# A nanobody on the helices of a PTS EIIA domain

The surface in question belongs to a bacterial PTS EIIA type-4 domain-containing protein. It is largely nonpolar, formed by the end of one helix and the side of another, with a charged loop along one edge. The starting nanobody covers it with all three CDRs and part of its framework. Every structure and binding effect described here comes from computation, not measurement.

Target: MKRKFLIGSHGRLASGLQSSIDILAGMGQALETIDAYVDDSDYTSQIDDFIAGVAADEQGLIFTDLLGGSVNQKMVTAVMNSGKDNIFLITNSNLATLLSLVFLKPGEALTKDEIVTVINESQVQLVDLVPETNSEDDFFD

Starting nanobody: QVQLVESGGALVQPGGSLRLSCAASGFGGPFDLVRWYRQAPGKEREWVAGMLSFIRIKSYEDSVKGRFTISRDDARNTVYLQMNSLKPEDTAVYYCNVYQGKDYWGQGTQVTVSS

Co-folded model of the target and the binder:
């Protein structure tokens, strides 16, 4: 089952994420991008075209920058108006989540549970910089 | 020079186990994106398992779930595919794939499951 990917963002975050995915996985050309508000152009037709291009036997994954931001709201509205049930919308997107969802299970659809699992495992994290003590820390004690 | 070498393929009876290895050399550091593929005679190469080293995610094709386990040894730059409860339909040439700037493939290792 073919998966199709769209990234939308305020400014060039979308094309920047595409660039990073290409470097890391060679998959940048599989991603369609919308760098919103970099000029006066109306990007809503690009959203509609992407959604229309997701066939019934395909899966669409849409990524946006900010939950509740204008790009996210327009994507939500467009997906809901389409009536399609084969499109997932992910927001507050980061590189780790995007790379993981693009890379895993090539040629197969992802389930909602699989998407949620990847999201939970790819969260932004605070790195602990405290030196490790000399202990045998067994995670399963 | 970048090189991937698979090993561990053998003839085994149904229900048996094998561990495949993919030794990587010449890479400029740890590789994050690893997959196993297989190709049966007269068929297209198909994805079997994948692992993302930067998060704790492993993924498997449905027919091998619960029987196959992908893993790695960072110190040896080696990826493994542990194959249990082998079936005749698992007969194929198995390839490892690593992406780092481009796709790298090993030469493949033959697994044959027959009585």
């Amino acid at each position: 089952m073919k998966r199709k990917f769209l990234i939308g963002s305020h400014g060039r975050l979308a094309s920047g994420l595409q660039s990073s995915i290409d470097i890391l996985a060679g998959m940048g050309q599989a991603l369609e991008t919308i760098d919103a508000y970099v000029d006066d152009s109306d990007y809503t037709s690009q959203i509609d075209d992407f959604i229309a291009g997701v066939a019934a036997d395909e899966q669409g994954l849409i990524f946006t920058d900010l939950l509740g931001g204008s790009v996210n709201q327009k994507m939500v509205t467009a997906v809901m108006n389409s009536g399609k049930d084969n499109i997932f919308l992910i927001t507050n997107s980061n590189l780790a989540t995007l790379l993981s969802l693009v890379f895993l299970k090539p040629g197969e659809a992802l389930t909602k549970d699989e998407i949620v699992t990847v999201i939970n495992e790819s969260q932004v994290q605070l790195v602990d910089l405290v030196p490790e003590t000399n202990s045998e820390d067994d995670f399963f004690d | 020079q970048v090189q991937l070498v698979e090993s561990g393929g053998a003839l085994v009876q149904p229900g048996g186990s094998l561990r495949l290895s993919c030794a990587a050399s010449g890479f400029g550091g740890p590789f994050d994106l690893v997959r196993w593929y297989r190709q049966a005679p007269g068929k297209e190469r198909e994805w079997v398992a994948g692992m993302l080293s930067f998060i704790r995610i492993k993924s498997y094709e449905d027919s091998v779930k619960g029987r196959f386990t992908i893993s790695r040894d960072d110190a040896r730059n080696t990826v493994y595919l542990q194959m249990n409860s082998l079936k005749p339909e698992d007969t194929a040439v198995y390839y490892c794939n690593v992406y780092q700037g481009k796709d790298y493939w090993g030469q493949g290792t033959q697994v044959t499951v027959s009585s």

Residues are numbered sequentially along each chain, not by an antibody scheme. At the outset, the binder's CDR2 lies along the target helix running through Ala96 to Phe103, while its CDR3 covers target Leu24, Ala25 and Gly26. Each candidate carries several swaps in the binder and is compared with the reference, the best design so far.

## CDR2 and the neighboring CDR1

Relative to the starting design, V34M, F54I and K102R together seem to disfavor complex formation. In the reference, binder Phe54 rests on target Ala96 and Leu99, whereas Val34 only grazes the target and Lys102 has no lasting contact. Losing the broad aromatic ring may matter, but the candidate cannot be placed reliably, so the cause stays open.

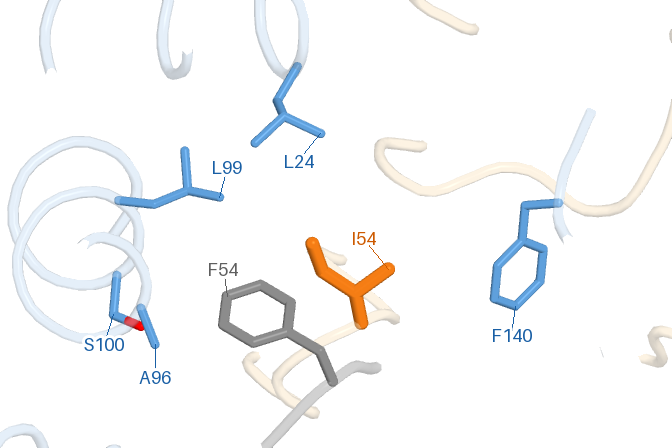
F54I near target Leu24, Ala96 and Leu99, with the old side chain gray, the new one orange and target residues blue. Dashes in these pictures mark polar contacts in a single prediction; the text counts only contacts that most of the models share.

The next candidate carries V34A, I55E and I57L; its predicted affinity decreases. Binder Ile55 originally lies against target Ser122, and Ile57 against Leu104 and Glu121. A glutamate near that acidic residue could be repelled, although no dependable model of the complex is available to support the idea.

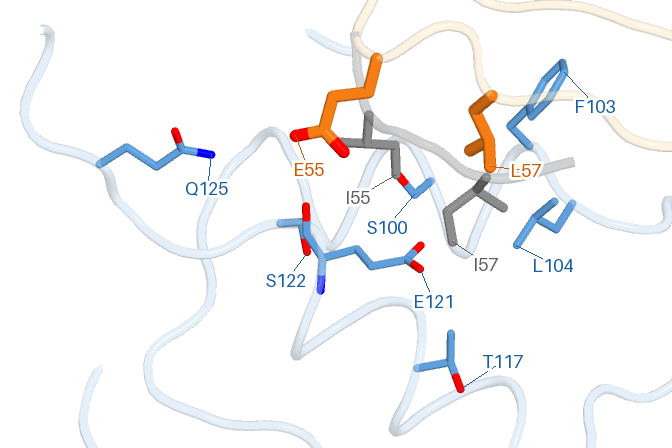
I55E and I57L near target Leu104, Glu121 and Ser122.

With L33V and V34M, engagement with the target likely intensifies. The smaller Val33 in CDR1 still meets target Ala25 and Phe103, and Met34 remains peripheral. Binder Ser59 gains a hydrogen bond to the backbone of target Lys105, while Arg35 loses one to that of Phe103. The benefit may come from a subtle reseating, and this candidate becomes the reference.

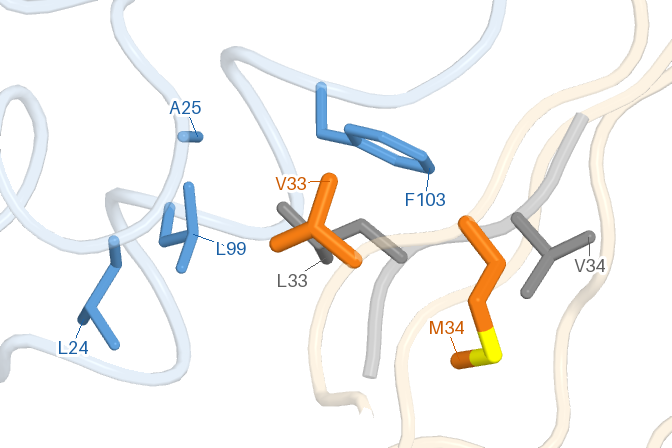
L33V and V34M near target Ala25 and Phe103.

## CDR3 and the two helices

The binder with G50S, F54P, Y99F and G101A should bind much less avidly than the reference. Its Tyr99 previously covers target Ile23 through Gly26, and both glycines lie at the fringe of the contact. Replacing two glycines and adding a proline restricts the backbone, which may distort the loops; the candidate's position on the target is too uncertain to tell.

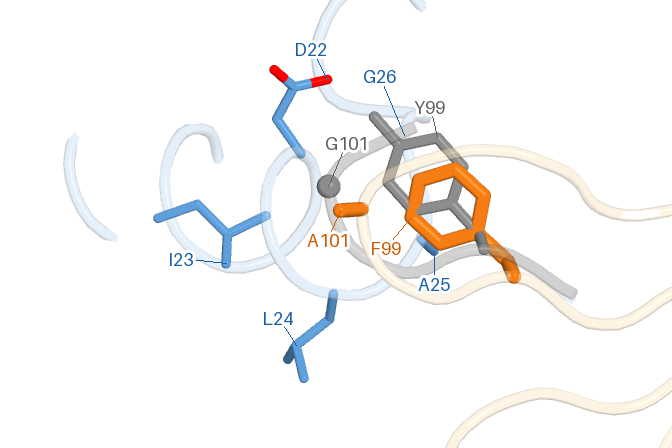
Y99F and G101A beside target residues Asp22 through Gly26.

The combination of D32K, I55L, K58R and Y99F seems to favor complex formation, and all four swaps are kept. The nanobody shifts, and its residue 55 leaves target Glu121 to settle on Ala96 and Leu99, a plausibly better setting for an aliphatic side chain. Binder Phe99 covers target Leu24, Ala25 and Gly26 without needing a hydroxyl. Neither Lys32 nor Arg58 makes a persistent contact in this model.

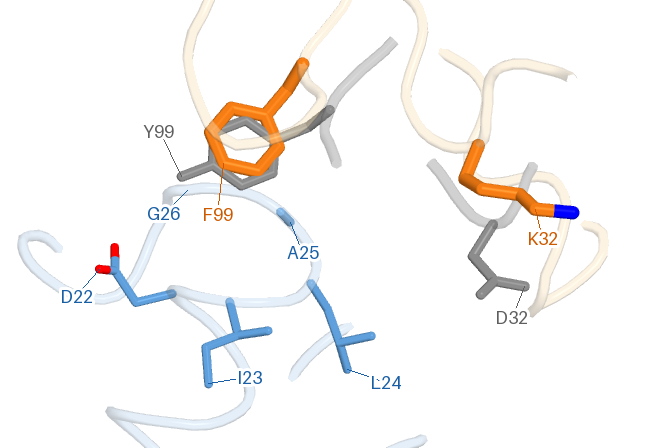
Y99F and D32K beside target residues Asp22 through Gly26.

## The CDR2 face

A further candidate carries F54V and I57L; its predicted affinity increases. Binder Val54 keeps the phenylalanine's contact with target Leu24 but gives up Leu99. Leu57 retains target Ser100 and Phe103 and adds Phe140, in the C-terminal tail. Binder Arg56 and Arg72 also reach the tail, at Phe140 and Phe139, and Lys32 hydrogen-bonds to the backbone of target Ile23. Burying these aromatic rings may account for the gain, and this design is the new reference.

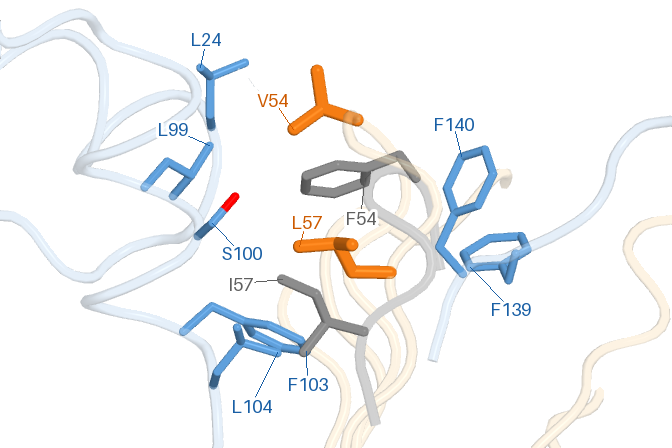
F54V and I57L among target Leu24, Leu99, Ser100, Phe103 and Phe140.

With G50W, M51A, L55W and L57W, engagement likely fades sharply. In the reference, binder Leu55 and Leu57 sit against the target's Ala96–Phe103 helix, and Met51 touches target Phe139. Three tryptophans probably overfill this space, while alanine would shorten the reach toward the tail. No credible bound arrangement emerges.

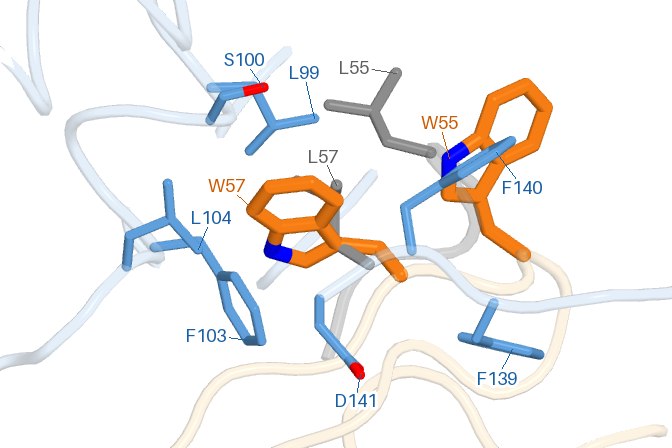
L55W and L57W, laid onto the reference's pose, near target Leu99, Ser100, Phe103 and Phe140.

The binder with R35I, L52M and S59A should bind far less avidly. Its Met52 meets target Leu99 and Phe103 just as leucine does, and Ile35 gives up only glancing contacts. Ala59, however, trades target Leu104 for Phe103 and has no hydroxyl to bond with the Lys105 backbone. That missing anchor is a plausible cause, though some contacts with target Ser100 and Phe139 also disappear.

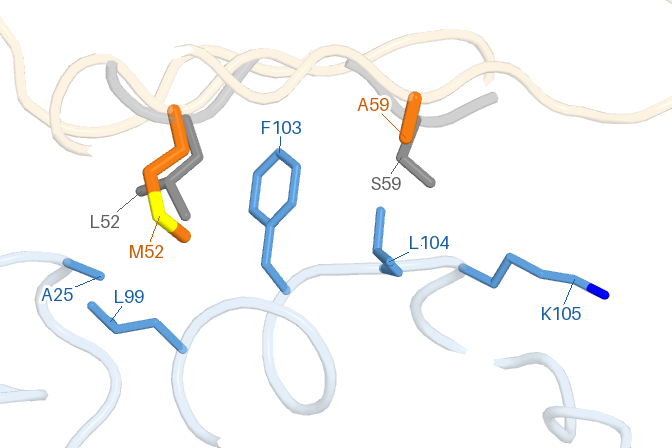
L52M and S59A near target Leu99, Phe103, Leu104 and Lys105.

## The helix end and the tail

Together, L55P and F99G seem to strongly disfavor complex formation. Binder Pro55 keeps target Ala96 but loses Leu99 and Ser100, and Gly99 has no side chain to cover Ala25 and Gly26. The nanobody moves, and its Lys32 lets go of the target's Ile23 backbone. Stripping nonpolar cover from two patches at once probably explains the size of the loss.

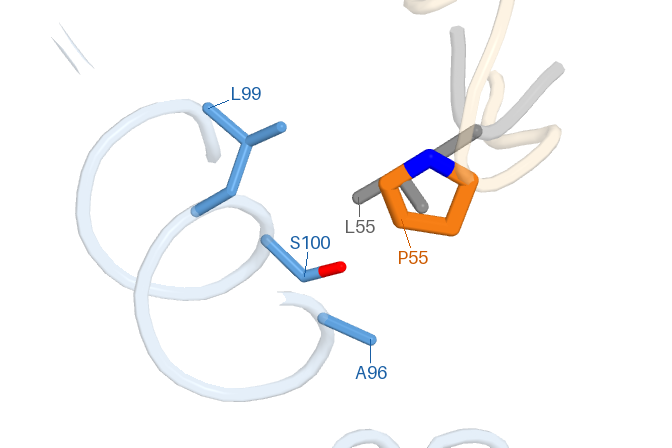
L55P beside target Ala96, Leu99 and Ser100.

Another candidate carries R58L and F99Y; its predicted affinity roughly matches that of the reference, which stays in place. Tyrosine covers target Ala25 and Gly26 as phenylalanine does. In the reference, binder Arg58 hydrogen-bonds to the tail's backbone and forms a salt bridge with target Asp141, whereas Leu58 merely brushes target Leu104. Binder Met51 and Arg56 lose tail contacts too. These interactions may be worth less than they appear, or be offset by Leu57 reaching target Leu104.

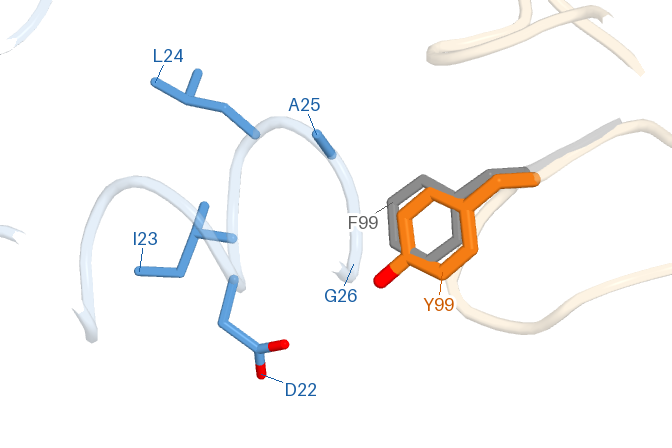
F99Y beside target residues Asp22 through Gly26.

With R35E and L57Y, engagement likely fades markedly. Binder Tyr57 lies on target Phe103 and Leu104, abandoning Ser100 and Phe140, and Arg56 and Arg72 each lose a contact with a tail phenylalanine. The ring may fit poorly between helix and tail. Glu35 only skims the target, but reversing a charge near a nonpolar patch could also contribute.

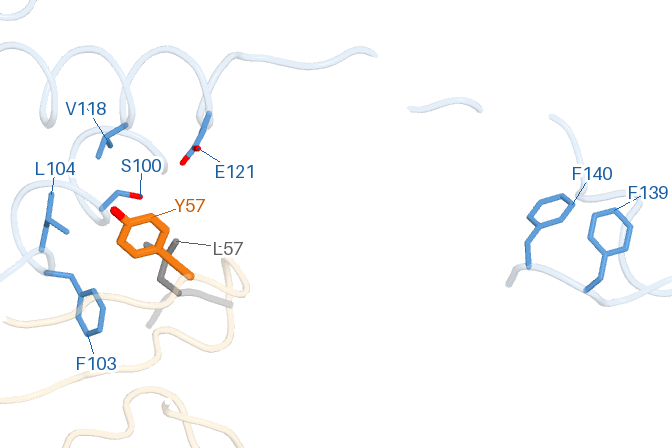
L57Y among target Ser100, Phe103, Leu104 and Phe140.

The binder with S53P and S59R should bind much less avidly. Its Pro53 presses on target Phe139, and Arg59 forms a salt bridge with Glu121 and a hydrogen bond to the Phe140 backbone. These added contacts do not explain the decline. The serine's bond to the target's Lys105 backbone is again missing, and proline may strain CDR2.

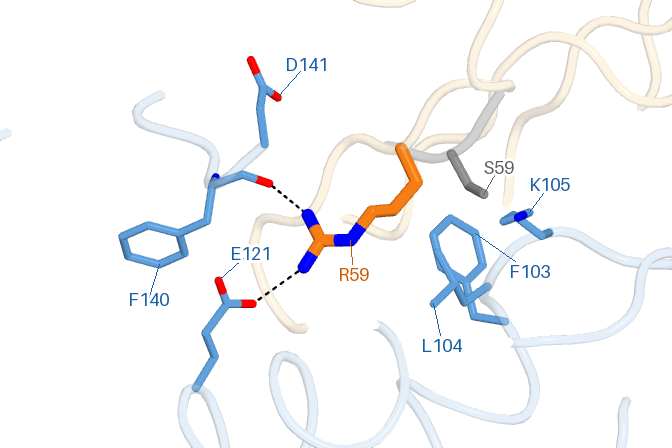
S59R near target Phe103, Lys105, Glu121 and Phe140.

## CDR2 and the interface rim

The swaps F31I, L55I, R56S and F99Y seem to disfavor complex formation heavily. Binder Arg56 lies along target Asp138, Phe139 and Phe140, but serine holds none of them. As the nanobody shifts, its β-branched Ile55 only grazes target Leu99, and Tyr99 draws back from Ala25 and Gly26. Residue 31 remains out of contact. Since F99Y appears in an earlier neutral candidate, the CDR2 swaps are the likelier culprits.

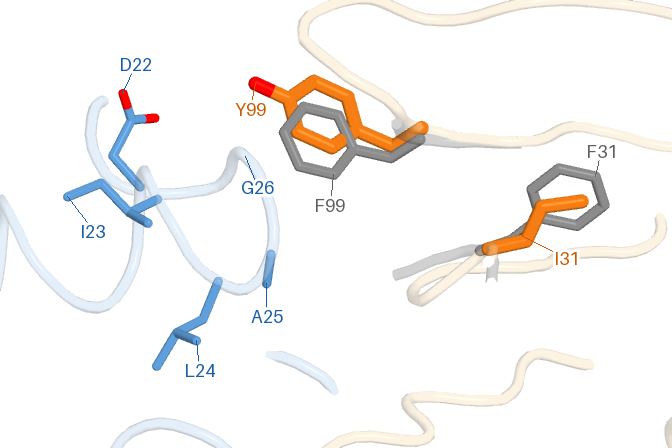
F99Y and F31I, shown with target residues Asp22 through Gly26.

The following candidate carries V33A, R56N and K102R; its predicted affinity decreases. Binder Asn56 loses the tail, as serine does, and Ala33 hardly reaches target Ala25 and Phe103. Residue 102 stays disengaged. A new hydrogen bond from binder Arg35 to the target's Ala25 backbone apparently cannot make up for the shortened side chains.

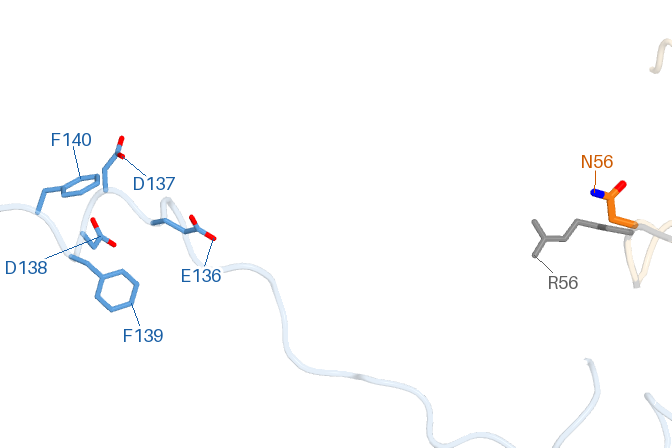
R56N beside target Asp138, Phe139 and Phe140.

With F31M, S53V and G101T, engagement likely intensifies, and the swaps are retained. Binder residues 31 and 101 make no sustained contact before or after, and Val53, like the serine, only brushes target Phe139. Binder Ser59 newly touches target Phe103. The contacts explain little here, and an effect on loop conformation is possible.

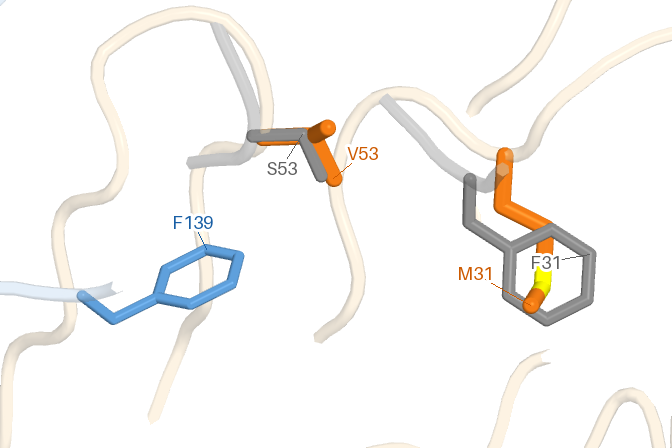
S53V and F31M, shown with target Phe139.

## The assembled interface

This last candidate is the best overall, with a confidently modelled interface and predicted binding far better than at the start. It carries F31M, D32K, L33V, V34M, S53V, F54V, I55L, I57L, K58R, Y99F and G101T.

Final nanobody: QVQLVESGGALVQPGGSLRLSCAASGFGGPMKVMRWYRQAPGKEREWVAGMLVVLRLRSYEDSVKGRFTISRDDARNTVYLQMNSLKPEDTAVYYCNVFQTKDYWGQGTQVTVSS

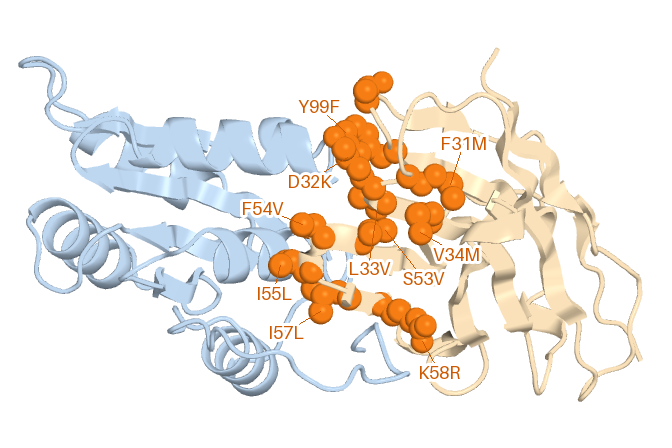
The whole final complex, with the target pale blue, the binder pale orange and side chains that differ from the start as orange spheres.

Because the swaps come in groups, preferences at single positions are inferences. The predictions favor medium-sized aliphatic side chains on the target's Ala96–Phe103 helix, supplied by binder Leu52, Leu55 and Leu57. At the other helix, they favor binder Val54 on target Leu24, Val33 on Ala25, and an aromatic ring at binder position 99, either phenylalanine or tyrosine, over Ala25 and Gly26.

Around this core, the models prefer binder Ser59 bonded to the backbone of target Lys105, and the long Arg56 laid along the tail's Asp138, Phe139 and Phe140. The salt bridge from binder Arg58 appears dispensable. Designs are predicted to fare worse with prolines in CDR2, bulky aromatics at positions 55 and 57, short polar residues at 56, or replacements for Arg35 and Ser59, and extra contacts alone do not ensure a better prediction.